Variants of an antibody Fv against an RCK C-terminal domain-containing protein

Target, from Dorea formicigenerans: METSDLKNTDIKEIAEVFVDKRYAGKTVGEMEETQQITIFLVLRDDLSVLPQKNTILKLNDIIIIREPDL

Starting Fv: VH: QVQLVQSGAEVKKPGASVKVSCKASGYNFIESLPHWVRQAPGQGLEWMGRIFVLLGYIPYAPRLQDRVTMTRDTSTSTVYMELSSLRSEDTAVYYCARLLYGGDPRSYWGQGTTVTVSS VL: DVVMTQSPLSLPVTLGQPASISCKSSQSLVRYILSYNLNWFQQRPGQSPRRLIYEASNRVSGVPDRFSGSGSGTDFTLKISRVEAEDVGVYYCMQSWSILLTFGQGTRLEIK

This is the structural model for those sequences.
């Protein structure tokens, strides 16, 4: 993921979201498509991970997302 | 174990600048998201900004963004906060902190750095 | 800026009695992805703050079950079912709806 996309995103649209049981096991690609978001970063087990479409989210991940206005 | 060790107390005159350091150990610094928070005497907590170390993205509190600069040094696992054009109301304890860390909802705070701004 | 307003600012409580602290945000903390985006911190005298509650109602590991959080949207509450001497300190809510975080003014809890 390019850091320029994050820097060009309206800061009001950037959020940290806790991955709970509803989202655990889904891929980044599935989440981006179904929730209409962009996932910039996955925080997991003391690691920041740059996501790929096939990256699988795990329970207790933190994701840094772009959520469009409303 | 996670530790955040900050630089020592500072006494400054109005109009000067101060640069506080926070050295991290016990975790992967490059993949961390440190924050700076300050607390004036007898007052509440004020968030100042955060560093997405991996991404190099550093959003600041709007109230302070014209005077604050935060930087990172990955070779020493250290983050810095520099506040310029100091005023007496900038007298505070300055904390570096990890407020949320993937999979771990606990917070970790440095010991605090007292900055006193007086004429 | 999302402004967080706490009440009361000073809360004297008799040991063993319940305590309740309110936090209100200047805007809804709801996002399309379900999240509450509200945190509670405790700062004991002379100590650094610590998180007690995340996502409005989830206790951080090691936090006693006498602490509970509730609410959503703009109105949130922290409750202590039976106040103990070690609970003296200042309690802050903090919104995480934005990556630009903001704290409430704090509620000073004291034993009367």
């Amino acid at each position: 993921m390019e850091t320029s996309d994050l820097k060009n995103t309206d800061i009001k649209e950037i959020a940290e979201v806790f991955v709970d049981k509803r989202y655990a096991g889904k891929t980044v690609g599935e989440m981006e498509e179904t929730q209409q978001i962009t996932i910039f970063l996955v925080l997991r087990d003391d690691l920041s991970v740059l996501p790929q479409k096939n990256t699988i989210l795990k329970l207790n991940d933190i994701i840094i997302i772009r959520e469009p206005d409303l | 174990q996670v530790q955040l060790v900050q630089s020592g107390a500072e006494v400054k005159k109005p109009g000067a600048s101060v640069k506080v350091s926070c050295k991290a150990s016990g975790y992967n610094f490059i993949e961390s998201l440190p924050h700076w928070v300050r607390q004036a005497p007898g007052q509440g907590l004020e968030w100042m900004g955060r560093i997405f170390v991996l991404l190099g993205y550093i959003p600041y509190a709007p109230r302070l963004q014209d005077r604050v600069t935060m930087t990172r040094d990955t070779s020493t696992s250290t983050v810095y906060m520099e506040l310029s054009s100091l005023r007496s109301e900038d007298t505070a304890v300055y904390y570096c902190a990890r407020l949320l860390y993937g999979g771990d909802p606990r917070s970790y705070w440095g010991q605090g750095t007292t900055v006193t701004v007086s004429s | 800026d999302v402004v967080m307003t706490q009440s009361p600012l000073s809360l004297p409580v008799t040991l063993g009695q319940p305590a309740s602290i309110s936090c209100k945000s200047s805007q809804s903390l709801v996002r399309y992805i379900l999240s509450y985006n509200l945190n509670w911190f405790q700062q004991r005298p002379g100590q650094s703050p610590r998180r007690l509650i995340y996502e409005a109602s989830n206790r951080v590991s090691g936090v006693p079950d006498r602490f509970s959080g509730s609410g959503s949207g703009t109105d949130f509450t922290l409750k202590i079912s039976r106040v103990e001497a070690e609970d003296v300190g200042v309690y802050y809510c903090m919104q995480s709806w934005s990556i630009l975080l903001t704290f409430g003014q704090g509620t000073r809890l004291e034993i009367k």

The site centres on the target's strands, where hydrophobic residues such as Ile14, Val17, Leu41 and Ile64 are accompanied by the acidic Glu16 and, in a loop, Glu67. VH covers Leu41 and Ile64, while VL reaches Ile11, Val17, Phe18 and Glu67. Residues labelled VH or VL belong to the binder and all others to the target, numbered sequentially along each chain.

All structures and binding outcomes here come from computational prediction rather than measurement. Each candidate is compared with its parent, the best design so far, and its mutations are kept only if it ranks higher.

The first candidate combines VH F52V with VL I99E, and ranks far lower. In the parent, VH Phe52 rests against Leu41 and Ile64, and VL Ile99 against Ile11, Ile14 and Ala15. The candidate cannot be placed reliably on the target. Shrinking one hydrophobic side chain and charging another could each be costly, but their effects cannot be separated.

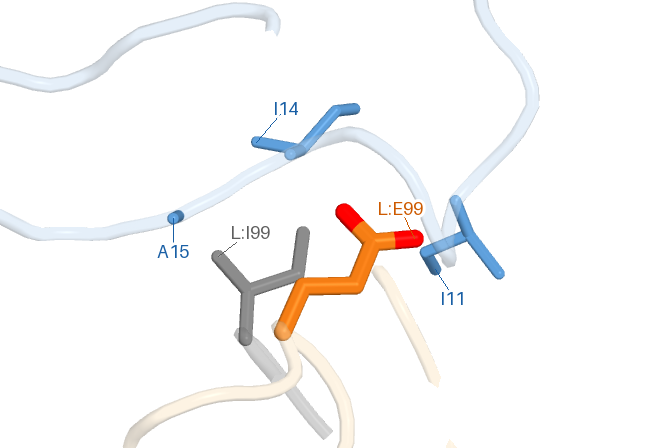
VL I99E laid onto the parent's pose, with the old side chain gray, the new one orange, and target Ile11, Ile14 and Ala15 blue. In every panel, a dashed line is a polar contact in that particular model; the text goes by what most predictions agree on, which may be fewer bonds.

VL I33T leaves predicted binding essentially unchanged. This CDR-L1 isoleucine touches Val17, Tyr23, Gln35 and Ile37, whereas threonine hydrogen-bonds to Arg22. Neighbouring VL Tyr32 picks up Val17, Ile37 and Ile65, which may compensate for the lost packing.

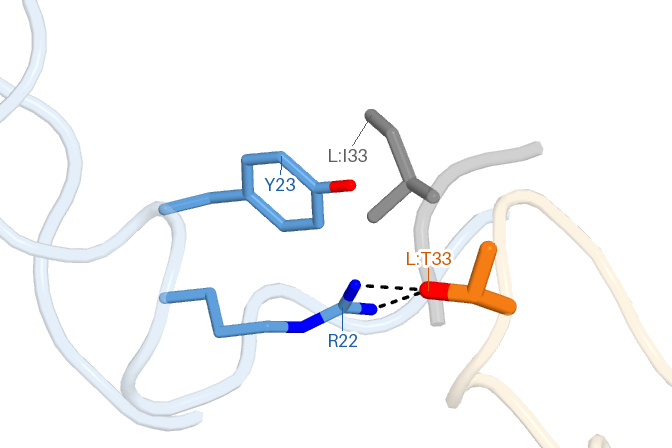
VL I33T near Arg22 and Tyr23, with the parent laid onto the new pose.

With VL L34A, predicted binding is improved. Leucine lies against Arg22 and bonds to it through the CDR-L1 backbone. Alanine contacts Val17 instead, while the backbone of VL Ile33 takes over the hydrogen bond and VH Leu100 reaches Phe18. The smaller side chain may let the loop settle more comfortably. This candidate becomes the parent.

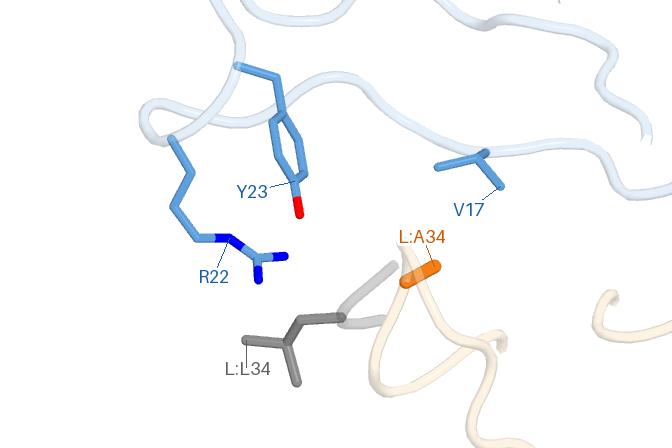
VL L34A with Val17, Arg22 and Tyr23.

VL N37R gives a poorer predicted binder. The CDR-L1 asparagine only grazes Glu16, while arginine lies against it and hydrogen-bonds to its backbone. However, the bonds from VL Arg31 to Lys12 and from VL Ile33 to Glu67 disappear, suggesting that the long side chain gains its contacts at its neighbours' expense.

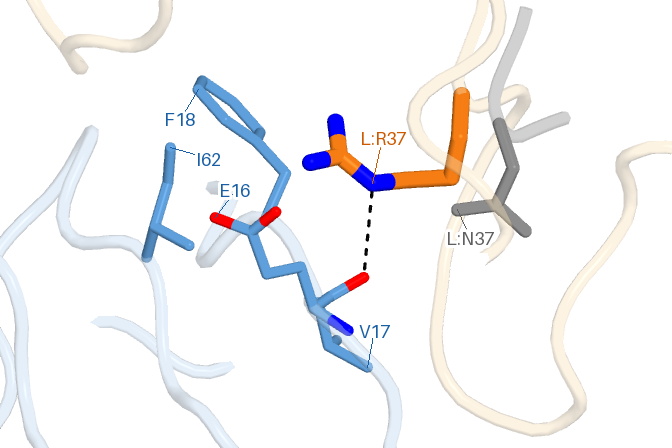
VL N37R with Glu16, Val17, Phe18 and Ile62.

The candidate carrying VH Y27K and VH Y101T ranks higher. In CDR-H1, position 27 loses a faint contact with Asp46; in CDR-H3, threonine brushes Asp46 and Ile62 where tyrosine brushed only Ile62. Elsewhere, VH Leu54 gains Leu41 and Ser48, and VH Leu55 gains Leu6. The benefit may therefore be indirect, and neither mutation can be credited alone. Both are carried forward.

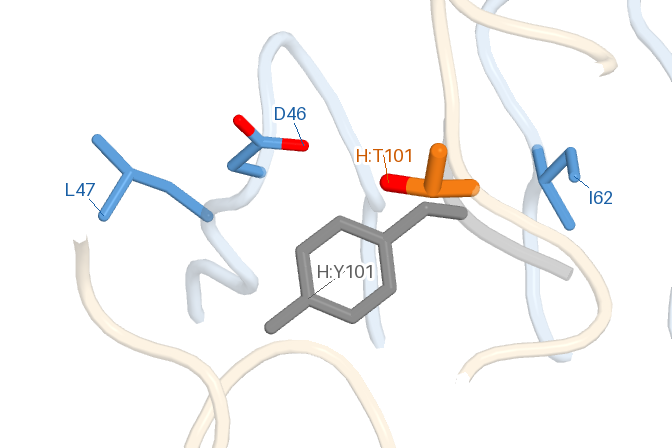
VH Y101T with Asp46, Leu47 and Ile62.

VL I33E greatly reduces predicted binding. In this parent, isoleucine sits among Val17, Tyr23, Ile37 and Ile65, with its backbone bonded to Arg22 and Glu67. Glutamate holds no stable contact, and the Fv adopts a different pose. Since neutral threonine was tolerated earlier, the likely problem is a charge in largely hydrophobic surroundings.

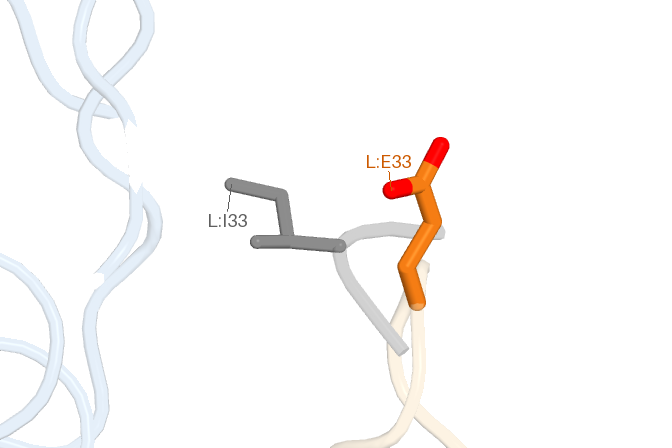
VL I33E, with the parent laid onto the new pose.

VL I33F ranks about level with the parent. Phenylalanine keeps the packing partners of isoleucine and adds Met31 and Gln35, but the backbone bond to Arg22 is lost, as is that between VH Gly102 and Asp45. The patch appears to accept a larger hydrophobic group without rewarding it.

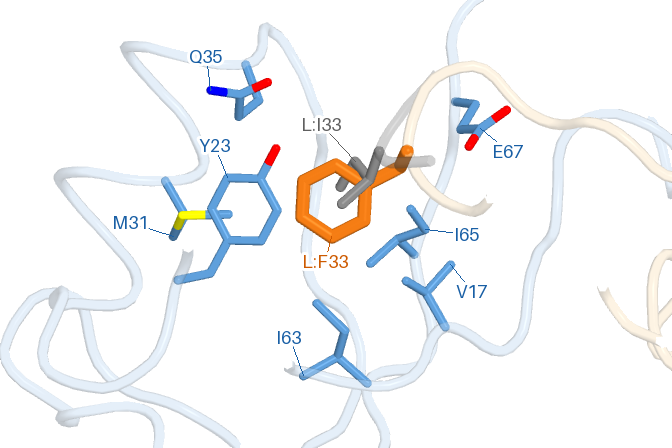
VL I33F with Val17, Tyr23, Met31, Gln35, Ile65 and Glu67.

Predicted binding is reduced by VH L55I. This CDR-H2 leucine fits against Leu6, Phe40 and Leu41. Isoleucine keeps Leu6 and touches Thr3 but gives up the two strand residues, and adjacent VH Leu54 loses Leu41 and Val49. Shape probably matters here: isoleucine is the same size but branches closer to the backbone.

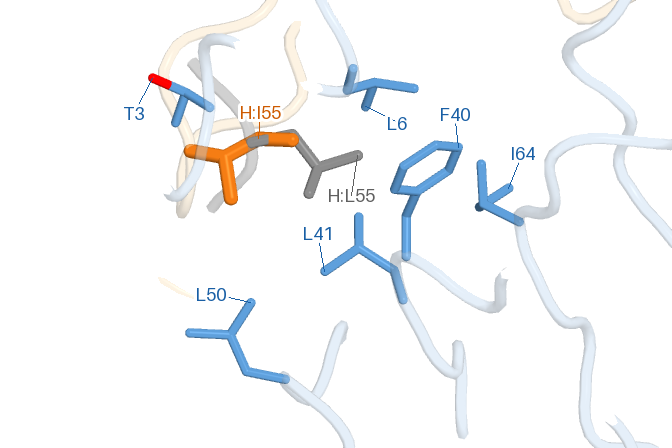
VH L55I with Thr3, Leu6, Phe40 and Leu41.

VL R31D is a much poorer predicted binder. The CDR-L1 arginine forms a salt bridge with Glu67 and hydrogen-bonds to the backbone of Lys12 and Ile14. Aspartate loses these interactions and turns to Val17 and the backbone of Phe18. A short acidic group seems ill suited to replace a long hydrogen-bond donor beside a glutamate.

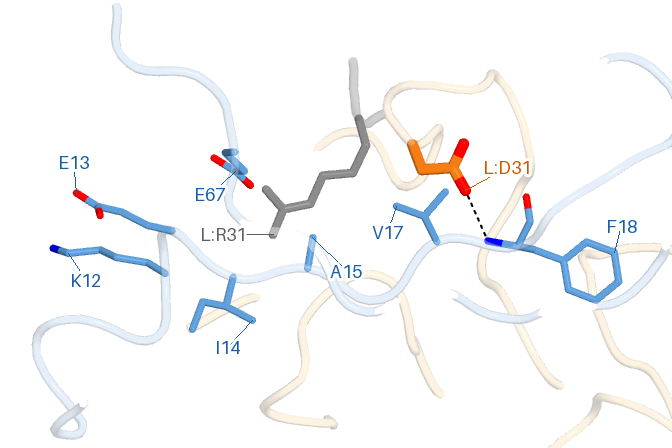
VL R31D with Lys12, Ile14, Val17, Phe18 and Glu67.

The VL R31K candidate ranks lower. Lysine retains the positive charge, yet only skims Glu67 and makes neither backbone bond to Lys12 or Ile14. Charge alone is apparently insufficient; the flat guanidinium group of arginine can donate hydrogen bonds across a wider span.

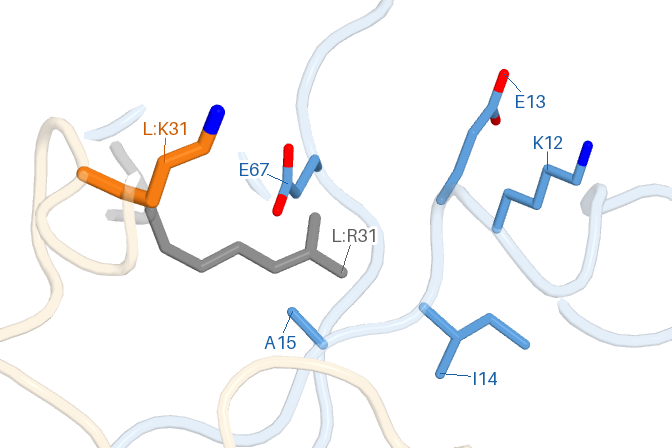
VL R31K with Lys12, Ile14, Ala15 and Glu67.

VL N37D reduces predicted binding. Both side chains make only marginal contact with Glu16, but VL Ile33 now loses Ile37 and its backbone bond to Arg22. Repulsion between aspartate and Glu16 may disturb the loop. Given the arginine result, a modest, neutral side chain seems to suit this position.

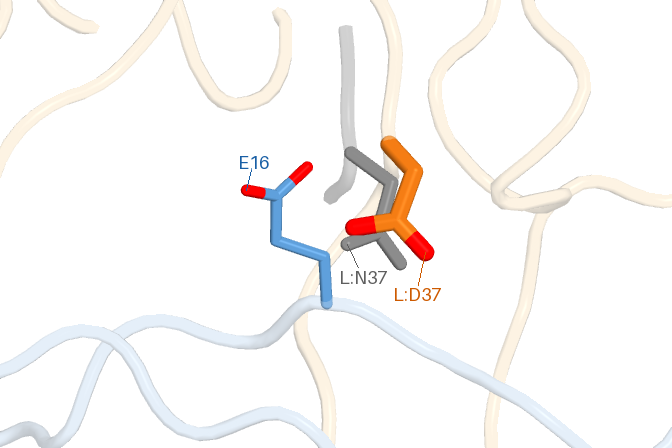
VL N37D beside Glu16.

With VH G56S, predicted binding is about the same. The CDR-H2 glycine scarcely reaches Thr3, and serine has no lasting partner, as might be expected at the rim of an interface.

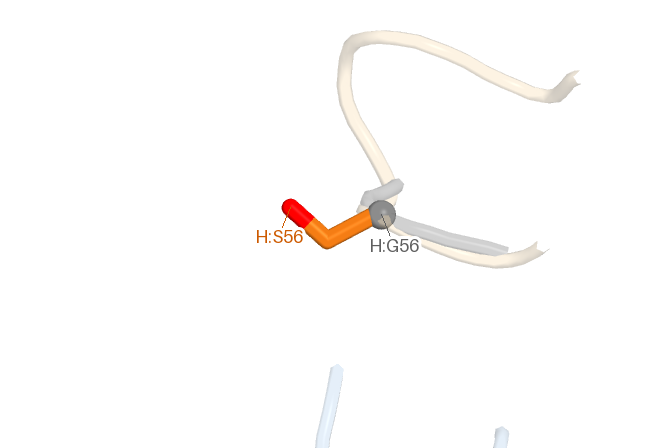
The site of VH G56S.

Together, VH F52Y and VH L55P make a poorer predicted binder. Tyrosine only brushes Glu16 and Ile64, where phenylalanine rested against Ile64, and proline loses the leucine's contacts with Leu6, Phe40 and Leu41. The pose also shifts. The added hydroxyl, the constrained proline backbone, or both could be responsible.

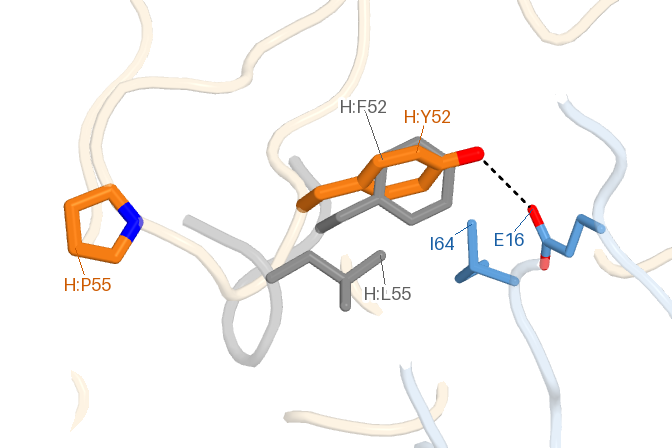
VH F52Y and VH L55P with Glu16 and Ile64, the parent laid onto the new pose.

VL I99W ranks far lower. Like the CDR-L3 isoleucine, tryptophan touches Ile11 and Ile14; it trades Ala15 for Glu16 and adds a hydrogen bond to the Ile14 backbone. Across the interface, however, VH Leu54 loses Val49 and Leu50, and VH Glu31 loses a backbone bond to Ser48. The bulky ring may prevent the two chains from seating well together.

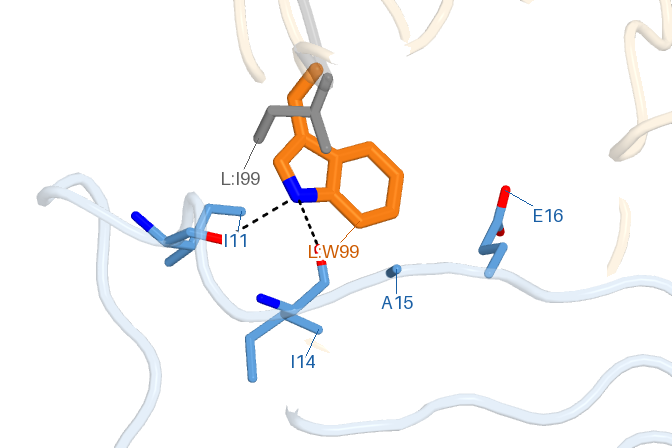
VL I99W with Ile11, Ile14, Ala15 and Glu16, the parent laid onto the new pose.

Combining VH Y57V with VL W97D sharply reduces predicted binding. Tyrosine covers Leu6 and Ile14, whereas valine just reaches Ile11. Tryptophan lies against Lys12, whereas aspartate grazes Ala15 and Glu16. Lost aromatic packing and an acid near Glu16 are both plausible causes, and this pair does not distinguish them.

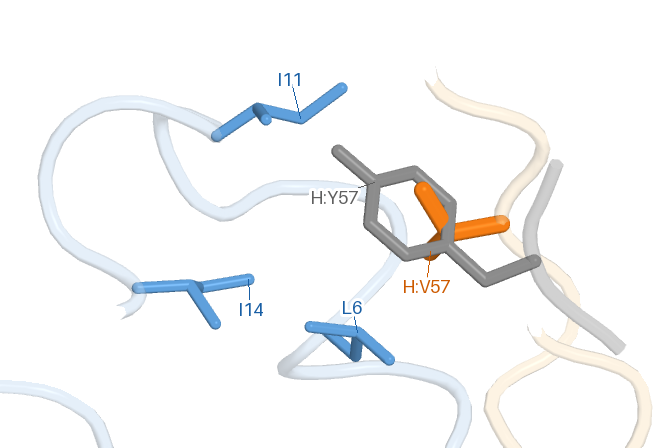
VH Y57V with Leu6, Ile11 and Ile14.

VL E55M leaves the ranking effectively unchanged. Glutamate and methionine both lean on Phe18 from CDR-L2, so this contact does not appear to depend on charge.

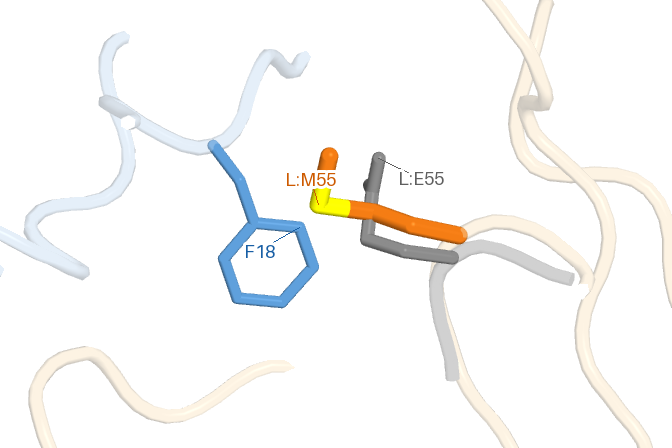
VL E55M beside Phe18.

VL R31N is a poorer predicted binder. Asparagine makes only glancing contact with Glu16 and Val17, giving up the Glu67 salt bridge and the bonds to Lys12 and Ile14. It can donate hydrogen bonds, but is uncharged and probably too short to replace arginine.

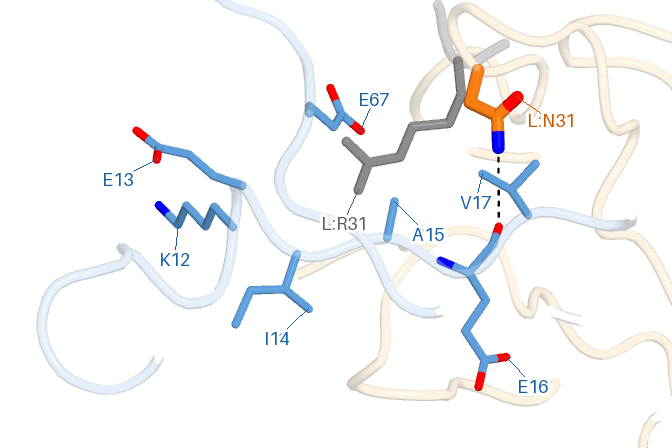
VL R31N with Lys12, Ile14, Glu16, Val17 and Glu67.

VL W97R improves predicted binding. Where the CDR-L3 tryptophan rests against Lys12, arginine forms a salt bridge with Glu67 and bonds to the Glu16 backbone through both its side chain and its own backbone. VH Phe52 also regains Leu41. These gains seem to outweigh the losses, which include the bond from VL Arg31 to Ile14, and the mutation is kept.

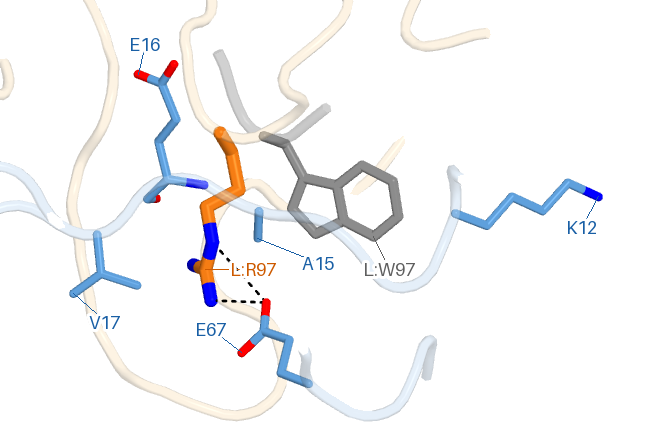
VL W97R with Lys12, Ala15, Glu16, Val17 and Glu67.

The best design of the series thus carries VH Y27K, VH Y101T, VL L34A and VL W97R. It ranks far higher than the starting Fv, and its interface is predicted with confidence.

Final Fv: VH: QVQLVQSGAEVKKPGASVKVSCKASGKNFIESLPHWVRQAPGQGLEWMGRIFVLLGYIPYAPRLQDRVTMTRDTSTSTVYMELSSLRSEDTAVYYCARLLTGGDPRSYWGQGTTVTVSS VL: DVVMTQSPLSLPVTLGQPASISCKSSQSLVRYIASYNLNWFQQRPGQSPRRLIYEASNRVSGVPDRFSGSGSGTDFTLKISRVEAEDVGVYYCMQSRSILLTFGQGTRLEIK

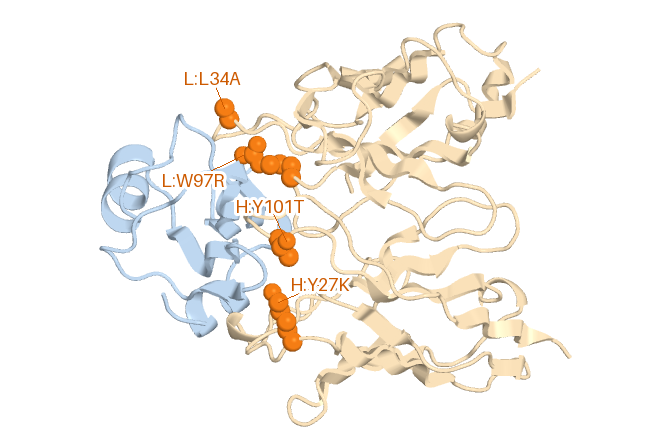
The final complex, with the target pale blue, the binder pale orange and side chains that differ from the start as orange spheres.

Against this target, the predictions favor arginine at VL 31 and VL 97, each pairing with Glu67 while hydrogen-bonding to the target backbone. They also favor closely fitting hydrophobic groups: leucine at VH 55 against Leu6, Phe40 and Leu41, and isoleucine at VL 99 against Ile11 and Ile14. The aromatic VH Phe52 and VH Tyr57 extend this surface, although neither is varied alone. The salt bridge from VH Arg50 to Glu16 and the backbone bonds of VH Gly102 and VH Gly103 appear in both the starting and final models but are untested.

In CDR-L1, the predictions prefer alanine to leucine at VL 34, asparagine to either charge at VL 37, and an uncharged residue at VL 33, where size is flexible. VL 55 and VH 56 tolerate the mutations tried. The changes to avoid are acids at VL 31, 33 and 37, a bulky ring at VL 99, and even the seemingly conservative lysine at VL 31 or isoleucine at VH 55.